The surface that this binder covers on HapK, a REDY-like protein from Hyphomicrobiales, is formed mainly by two helical stretches, distant in sequence. It mixes aromatic and aliphatic side chains with polar and charged ones, and the binder, a 91-residue miniprotein, meets it with its first two helices.

Target sequence: MHKMYVMYNLKPGVTMEQYRLWSKEIDQRITPGQPGMIRFEIYEMLGSETGGEPFLQIVEDIEVEDFDAWMETTRQQGMAYVESTLPSLIDESSRKIMYGKRIVADLPHGSRPPVPSLGFK

Starting binder sequence: DEEEEEEFSEEIKDFIRSTARFLLVLLRESKTEEAKEKVRKWLKKGLRYLFDLAKDKGNDELAEKILSLLSEVDDSADNFEDFLERIIEEN

This is the structural model for those sequences.
């Protein structure tokens, strides 16, 4: 299982409204059903810690069974419509992809925060 | 099984309507013939994708209906907005 991030800016002249509609009506209807896709969540980034614009407008928050297999799946017929329409919407030179593994804490009480033991208060 | 095939067919019909809805928005925002041609090409790409998917599933009846729609895209060039409206309203 691999964690994956795909990030990019929109092409000049493309509005976020156009991108949202493409994302909802085409991308999110096709991509989640493809082989090896586990979780597919798309985020419009709203800003930065300093109050300025985000350095990239879109973050695709993805989990796949295997990164190399998923990259191959993106070249197959099942992804053809998404892959053939996406270049009209995004600044390809801004697109960045990275992948990794989730770091998992083995907590004695699951995800519940511990009773306060590490600080004042 | 028969329930899965019906769900697949309904998903395809719904996707065609959603795509047409999206493309109609783009078409109404654009006044140029270049943009109209782009929207028409996007619809054809989407219908070809769905035709291939229907064929892969062995649903020849649905594939034939999609192929008929593909033919209508070229025939509807002068009234393409009305064509998209009809697709959105289909039963």
């Amino acid at each position: 299982m691999h964690k994956m991030y795909v990030m990019y800016n929109l092409k000049p002249g493309v509005t976020m409204e156009q991108y949202r509609l493409w994302s909802k009506e085409i991308d999110q209807r096709i991509t989640p059903g493809q082989p090896g896709m586990i979780r597919f969540e798309i985020y419009e980034m709203l800003g930065s810690e300093t109050g300025g614009e985000p350095f990239l407008q879109i973050v695709e928050d993805i989990e796949v069974e295997d990164f190399d297999a998923w990259m191959e799946t993106t070249r197959q017929q099942g992804m053809a419509y998404v892959e053939s329409t996406l270049p009209s919407l995004i600044d390809e030179s801004s697109r960045k992809i990275m992948y990794g593994k989730r770091i998992v804490a083995d907590l004695p009480h699951g995800s519940r925060p511990p009773v306060p033991s590490l600080g004042f208060k | 099984d028969e329930e899965e095939e019906e769900e697949f067919s309904e998903e395809i019909k719904d996707f065609i309507r959603s795509t047409a809805r999206f493309l109609l928005v783009l078409l109404r925002e654009s006044k140029t013939e270049e943009a109209k041609e782009k929207v028409r090409k996007w619809l054809k790409k989407g219908l070809r994708y769905l035709f291939d998917l229907a064929k892969d599933k062995g649903n020849d009846e649905l594939a034939e209906k999609i192929l008929s729609l593909l033919s209508e895209v070229d025939d509807s060039a002068d009234n393409f907005e009305d064509f998209l409206e009809r697709i959105i309203e289909e039963n």

All structures here are computed, and every stated effect on binding comes from calculation rather than experiment.

Initially, binder helix 1 lays Phe15 against the target's Ile26, Arg29, Ile30 and Tyr81, and Phe22 against the target's Leu21, Trp22, Glu25 and Ile26. Binder Asp14 forms a salt bridge with target Arg29. From helix 2, Trp42, Lys45 and Tyr49 gather around the target's Tyr81. Each variant is compared with the reference, the best design up to that point.

## Variant 1

The binder mutations p.Leu26Met and p.Lys45Met are together predicted to be beneficial. Met26 rests against target Gln18, as leucine did. In helix 2, Met45 keeps the lysine's contact with target Tyr81 and adds Ser84; an uncharged, flexible chain plausibly suits that aromatic ring. Elsewhere, binder Arg21 gains a salt bridge to target Glu25, while binder Asp52 stops packing against target Gln77. Both mutations enter the reference.

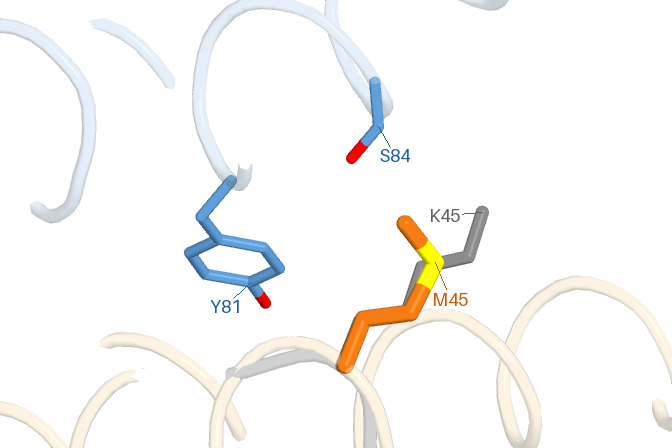
The p.Lys45Met site, with the old side chain in gray, the new one in orange, and target Tyr81 and Ser84 in blue. Here and below, any dashes link polar atoms that lie close in one sampled model; the text goes by what most predictions agree on, which may be fewer bonds.

## Variant 2

With p.Phe15Met and p.Glu29Asn, the variant is expected to be a weaker binder. The model cannot place it reliably, so its contacts are unknown. Binder Glu29 lay against target Gln18, and Phe15 spanned target Ile26, Arg29, Ile30 and Tyr81, a broad patch that methionine may cover less well than a ring.

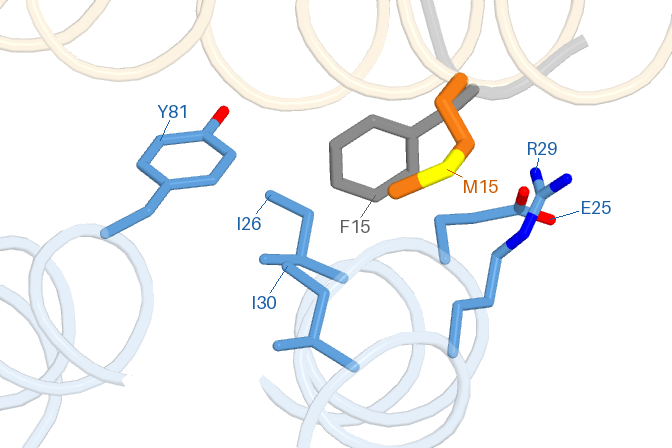
The p.Phe15Met site, with target Glu25, Ile26, Arg29, Ile30 and Tyr81.

## Variant 3

Combining p.Ser18Gly with p.Trp42Asn is predicted to be strongly beneficial. Binder Ser18 hydrogen-bonded to target Glu25 and Arg29, whereas glycine only grazes Glu25. Trp42 lay over target Thr85 and Ser88, with a backbone hydrogen bond to Tyr81; Asn42 stays against Thr85 and hydrogen-bonds to Ser84. Binder Met45 also reaches target Ala80, although binder Tyr49 loses its hold on target Gly78 and Tyr81.

A compact amide may suit this hydroxyl-rich patch, and smaller side chains may let the helices settle differently, but neither mutation can be credited alone. Both are carried forward.

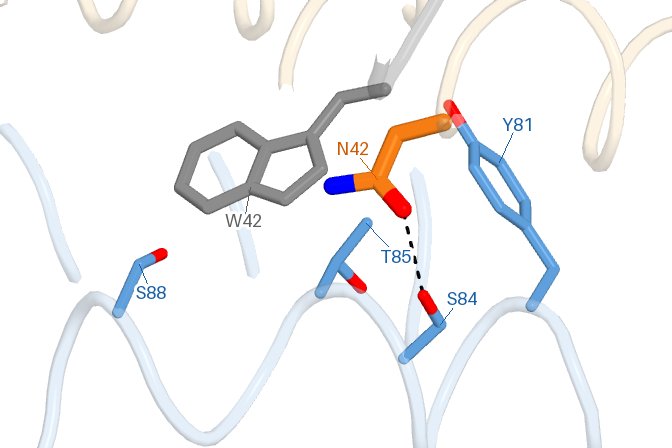
The p.Trp42Asn site, with target Tyr81, Ser84, Thr85 and Ser88.

## Variant 4

The pair p.Leu23Trp and p.Val25Ala is predicted to be deleterious. Where binder Leu23 hardly reached target Tyr81, tryptophan hydrogen-bonds to it and leans on Thr85. However, Ala25 largely gives up valine's packing against target Gln18 and Leu21, and binder Thr19 loses its contact with Tyr81. The lost packing may outweigh the new bond.

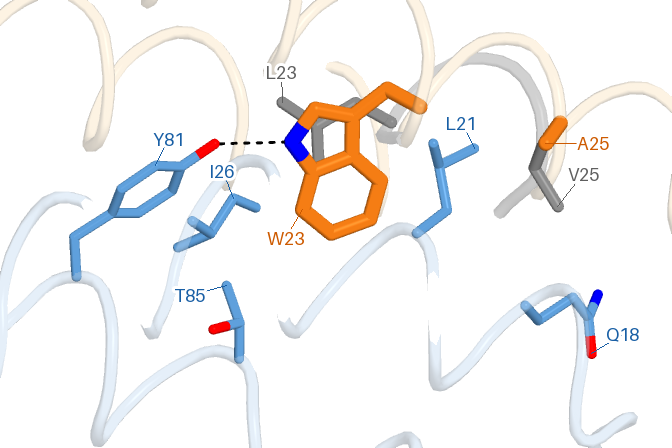
The p.Leu23Trp and p.Val25Ala sites, with target Gln18, Leu21, Ile26, Tyr81 and Thr85.

## Variant 5

Introducing p.Thr19Val and p.Glu29Gln is expected to give a much weaker binder. Threonine sat against target Tyr81, while the similarly sized valine only brushes it, Glu25 and Ile26. Binder Gln29 turns a marginal contact with target Gln18 into a hydrogen bond. In helix 2, new contacts form with target Tyr81 and Gln77, but Asn42 leaves target Thr85 and Met45 leaves target Ala80, suggesting a less favorable seating.

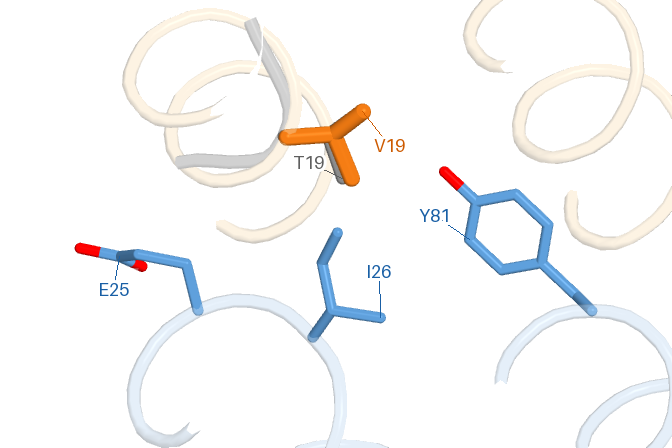
The p.Thr19Val site, with target Glu25, Ile26 and Tyr81.

## Variant 6

Together, p.Val25Ser, p.Glu29Gln and p.Lys38Leu are predicted to be strongly deleterious. Binder Ser25 and Gln29 both hydrogen-bond to target Gln18, and Gln29 also bonds to the backbone of target Gly13. Position 38 stays peripheral. Valine's packing against target Gln18 and Leu21 disappears, as does that of binder Met45 against target Tyr81. Exposed hydrogen bonds compete with water, so they may compensate poorly.

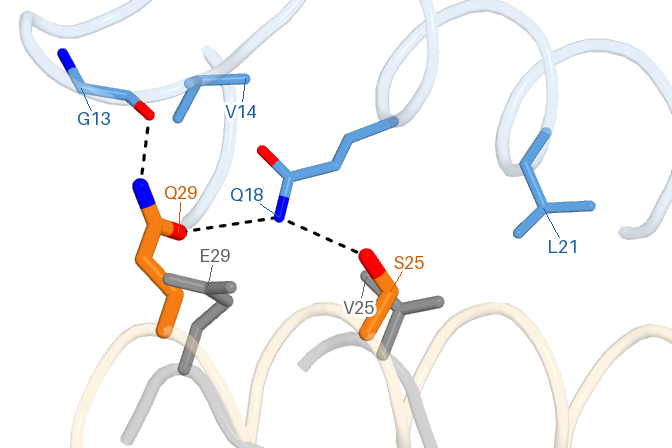
The p.Val25Ser and p.Glu29Gln sites, with target Gly13, Val14, Gln18 and Leu21.

## Variant 7

A much weaker binder is expected from p.Asp14Ser with p.Phe15Tyr. No dependable binding arrangement emerges. Serine cannot reproduce aspartate's salt bridge to target Arg29, and tyrosine adds a hydroxyl to a ring that lay against target Arg29 and Ile30. Either change could be responsible.

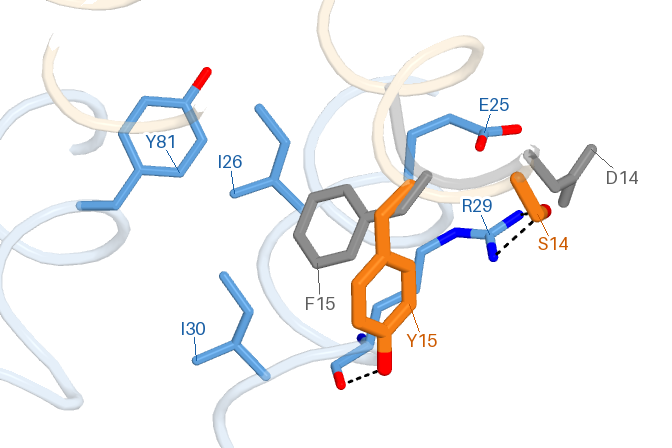
The p.Asp14Ser and p.Phe15Tyr sites, with target Glu25, Ile26, Arg29, Ile30 and Tyr81.

## Variant 8

The mutations p.Phe15Arg, p.Phe22Tyr and p.Gly46Met are predicted to be highly deleterious. The complex is too uncertain for its contacts to be read. In the reference geometry, arginine would bring positive charge beside target Arg29, and tyrosine a hydroxyl into the largely nonpolar site around target Leu21, Trp22, Ile26 and Leu89. Methionine might crowd target Tyr81, which glycine just skims.

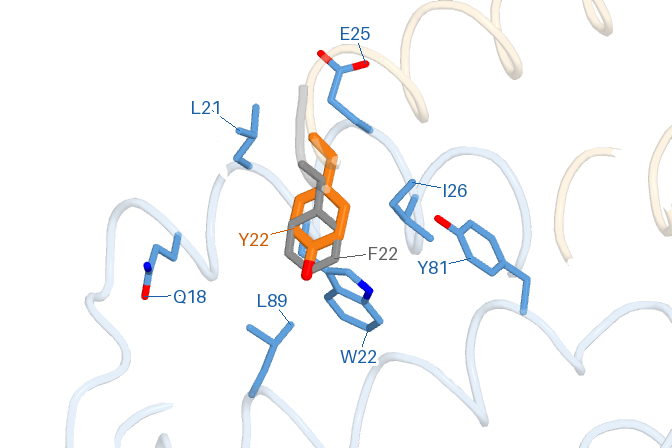
The p.Phe22Tyr site, with target Leu21, Trp22, Ile26, Leu89 and their neighbors.

## Variant 9

Making p.Thr19Ala, p.Leu23His and p.Glu29Ala is expected to yield a stronger binder. Ala19 relinquishes threonine's packing against target Tyr81, while binder His23 both packs against and hydrogen-bonds to that tyrosine, which leucine scarcely met. Ala29, like glutamate, is marginal to target Gln18. Histidine's compact, polar ring is a plausible source of the gain, perhaps helped by the room alanine leaves. All three join the reference.

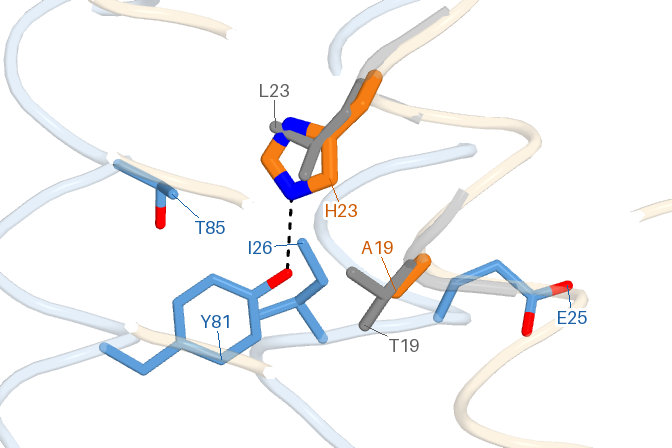
The p.Thr19Ala and p.Leu23His sites, with target Glu25, Ile26, Tyr81 and Thr85.

## Variant 10

Pairing p.Phe22Leu with p.Tyr49Glu is predicted to be markedly deleterious. Binder Leu22 still meets target Leu21, Trp22 and Ile26 but falls short of Leu89. Glu49 trades tyrosine's contact with target Ile30 for packing and a hydrogen bond with Gln77. Both changes withdraw a ring from a hydrophobic partner, which probably explains the cost.

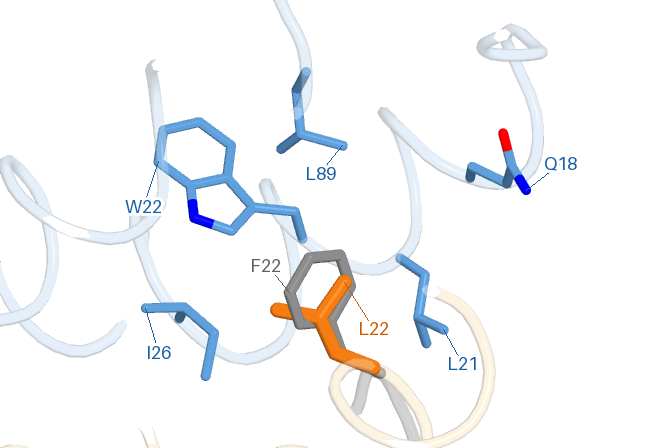
The p.Phe22Leu site, with target Gln18, Leu21, Trp22, Ile26 and Leu89.

## Variant 11

With p.Phe22His and p.Gly46Ser, the design is expected to be a far weaker binder. Its position on the target is unresolved. Histidine is smaller and more polar than phenylalanine, so it may fit poorly among target Leu21, Trp22, Ile26 and Leu89, and serine adds a side chain near target Tyr81.

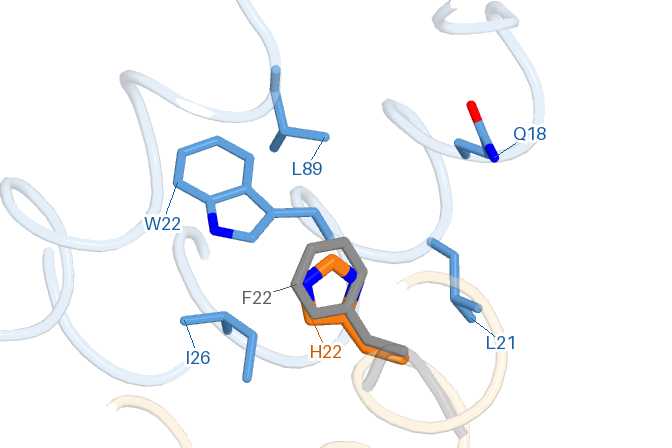
The p.Phe22His site, with target Gln18, Leu21, Trp22, Ile26 and Leu89.

## Variant 12

The combination of p.His23Phe and p.Asn42Trp is predicted to be strongly deleterious. Binder Phe23 contacts target Ile26 and Tyr81 but cannot make histidine's hydrogen bond. Trp42 covers target Thr85 and Ser88, forfeiting the bond to Ser84. Binder Phe15 also loses target Ile26, and binder Met45 loses target Ala80. Extra bulk seems to disturb neighboring contacts here.

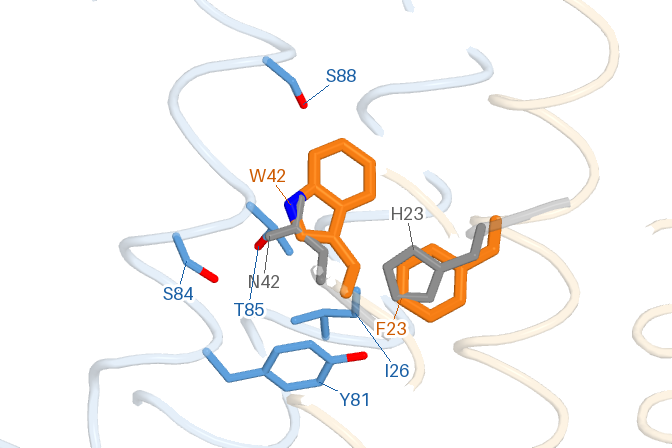
The p.His23Phe and p.Asn42Trp sites, with target Ile26, Tyr81, Ser84, Thr85 and Ser88.

## Variant 13

The mutations p.Glu11Asp and p.Arg21Lys are predicted to be neutral, and the reference stays unchanged. Either acid at binder position 11 only skirts target Arg29. Lys21 loses arginine's salt bridge to target Glu25 and merely brushes target Leu21, suggesting that this bridge contributes little.

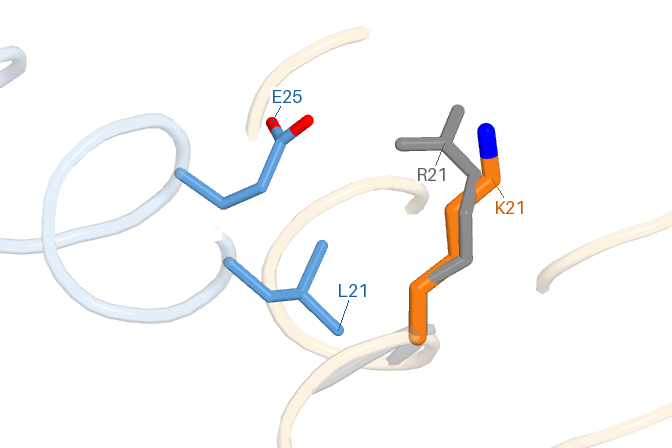
The p.Arg21Lys site, with target Leu21 and Glu25.

## Variant 14

Applying p.Asp14Pro, p.Phe22Val and p.Tyr49Phe is expected to produce a much weaker binder. Proline removes the salt bridge to target Arg29 and may strain helix 1. Val22 picks up target Glu25 but misses Leu89, and binder Phe15 loses target Ile26. Phe49 keeps target Ile30 and adds Gln77 and Gly78, apparently without offsetting those losses.

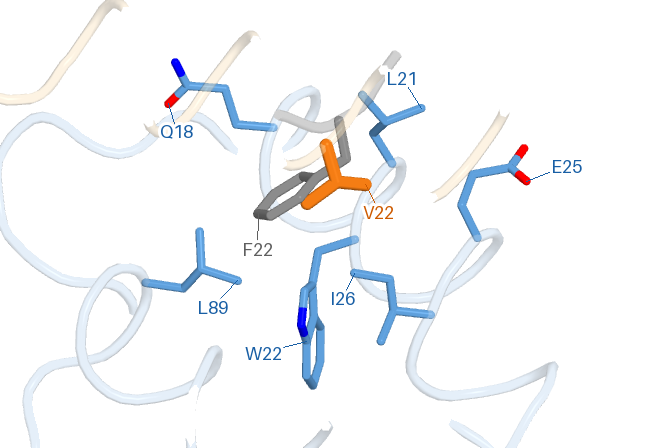
The p.Phe22Val site, with target Leu21, Trp22, Glu25, Ile26 and Leu89.

## Variant 15

Taken together, p.Asn42Ser and p.Tyr49Ala are predicted to be highly deleterious. Binder Ser42 loses the hydrogen bond to target Ser84 and makes only glancing contact with Thr85, while Ala49 no longer reaches target Ile30. Binder Phe15 also leaves target Ile26, and binder Met45 leaves target Tyr81. These shorter side chains probably leave the interface underfilled.

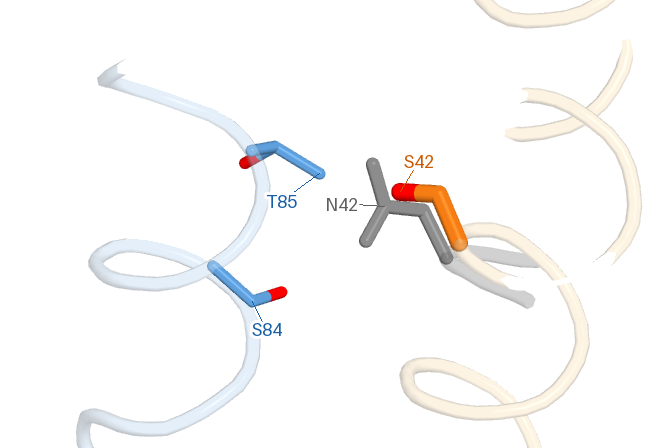
The p.Asn42Ser site, with target Ser84 and Thr85.

## Variant 16

The set p.Arg21Gln, p.Phe22Leu and p.Met45Ala is expected to make a weaker binder. Gln21 gives up the salt bridge to target Glu25, and Leu22 again misses target Leu89. Ala45 sheds most of methionine's contact with target Ala80, Tyr81 and Ser84, and binder Asn42 loses its bond to Ser84. Given variant 13, the changes at 22 and 45 are the likelier causes.

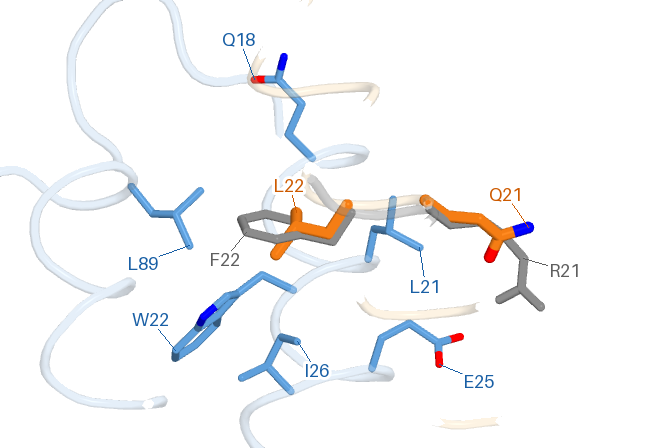
The p.Arg21Gln and p.Phe22Leu sites, with target Leu21, Trp22, Glu25, Ile26 and Leu89.

## Variant 17

The mutations p.Ala19Ser, p.Met26Leu and p.Asn42Ile are predicted to be deleterious. Ser19 gains packing and a hydrogen bond with target Tyr81, but binder His23 and Met45 stop packing against that ring. Leu26 loses the contact that Met26 now makes with target Leu89. Ile42 sits against target Ser84 and Thr85 without asparagine's hydrogen bond. The new bond to Tyr81 seems a poor exchange for these losses.

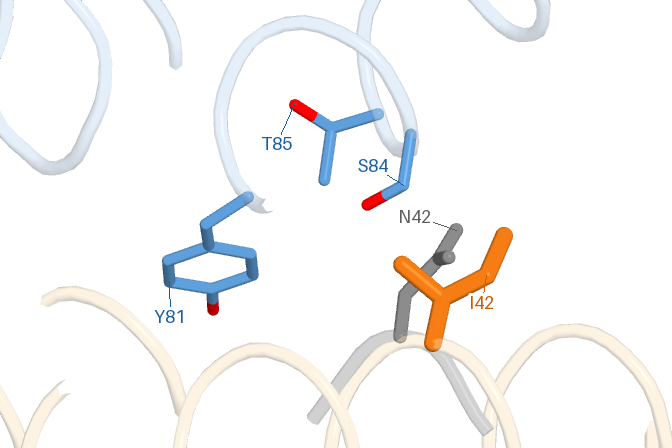
The p.Asn42Ile site, with target Tyr81, Ser84 and Thr85.

## The resulting design

Variant 9 is the best overall and is expected to be a much stronger binder than the starting design, with a confidently modelled interface. It carries p.Ser18Gly, p.Thr19Ala, p.Leu23His, p.Leu26Met, p.Glu29Ala, p.Trp42Asn and p.Lys45Met.

Final binder sequence: DEEEEEEFSEEIKDFIRGAARFHLVMLRASKTEEAKEKVRKNLKMGLRYLFDLAKDKGNDELAEKILSLLSEVDDSADNFEDFLERIIEEN

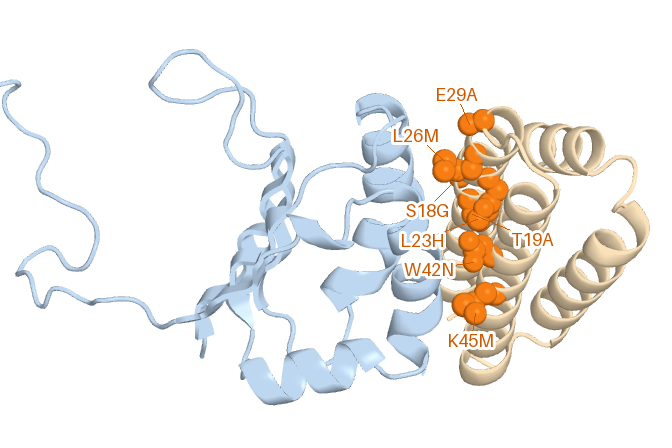
The final complex, with the target in pale blue, the binder in pale orange, and side chains that differ from the start as orange spheres.

## What this target wants

Because mutations always come in groups, these preferences are inferences. The predictions favor a hydrophobic core, with binder Phe22 among target Leu21, Trp22, Ile26 and Leu89, and binder Phe15 across target Ile26, Arg29, Ile30 and Tyr81. Every variant replacing either ring fares worse. Binder Val25, Met26 and Tyr49 extend this packing to target Leu21, Leu89 and Ile30, respectively, and Met45 covers target Ala80, Tyr81 and Ser84.

Around that core, the predictions favor well-placed polar groups on the binder: His23 for target Tyr81, Asn42 for target Ser84, and Asp14 for target Arg29. The salt bridge from binder Arg21 appears dispensable. Small residues are favored at binder positions 18, 19, 29 and 46. The changes to avoid are shrinking the core rings or making them polar, placing bulky hydrophobic rings at binder positions 23 and 42, and trading packing for hydrogen bonds at the rim.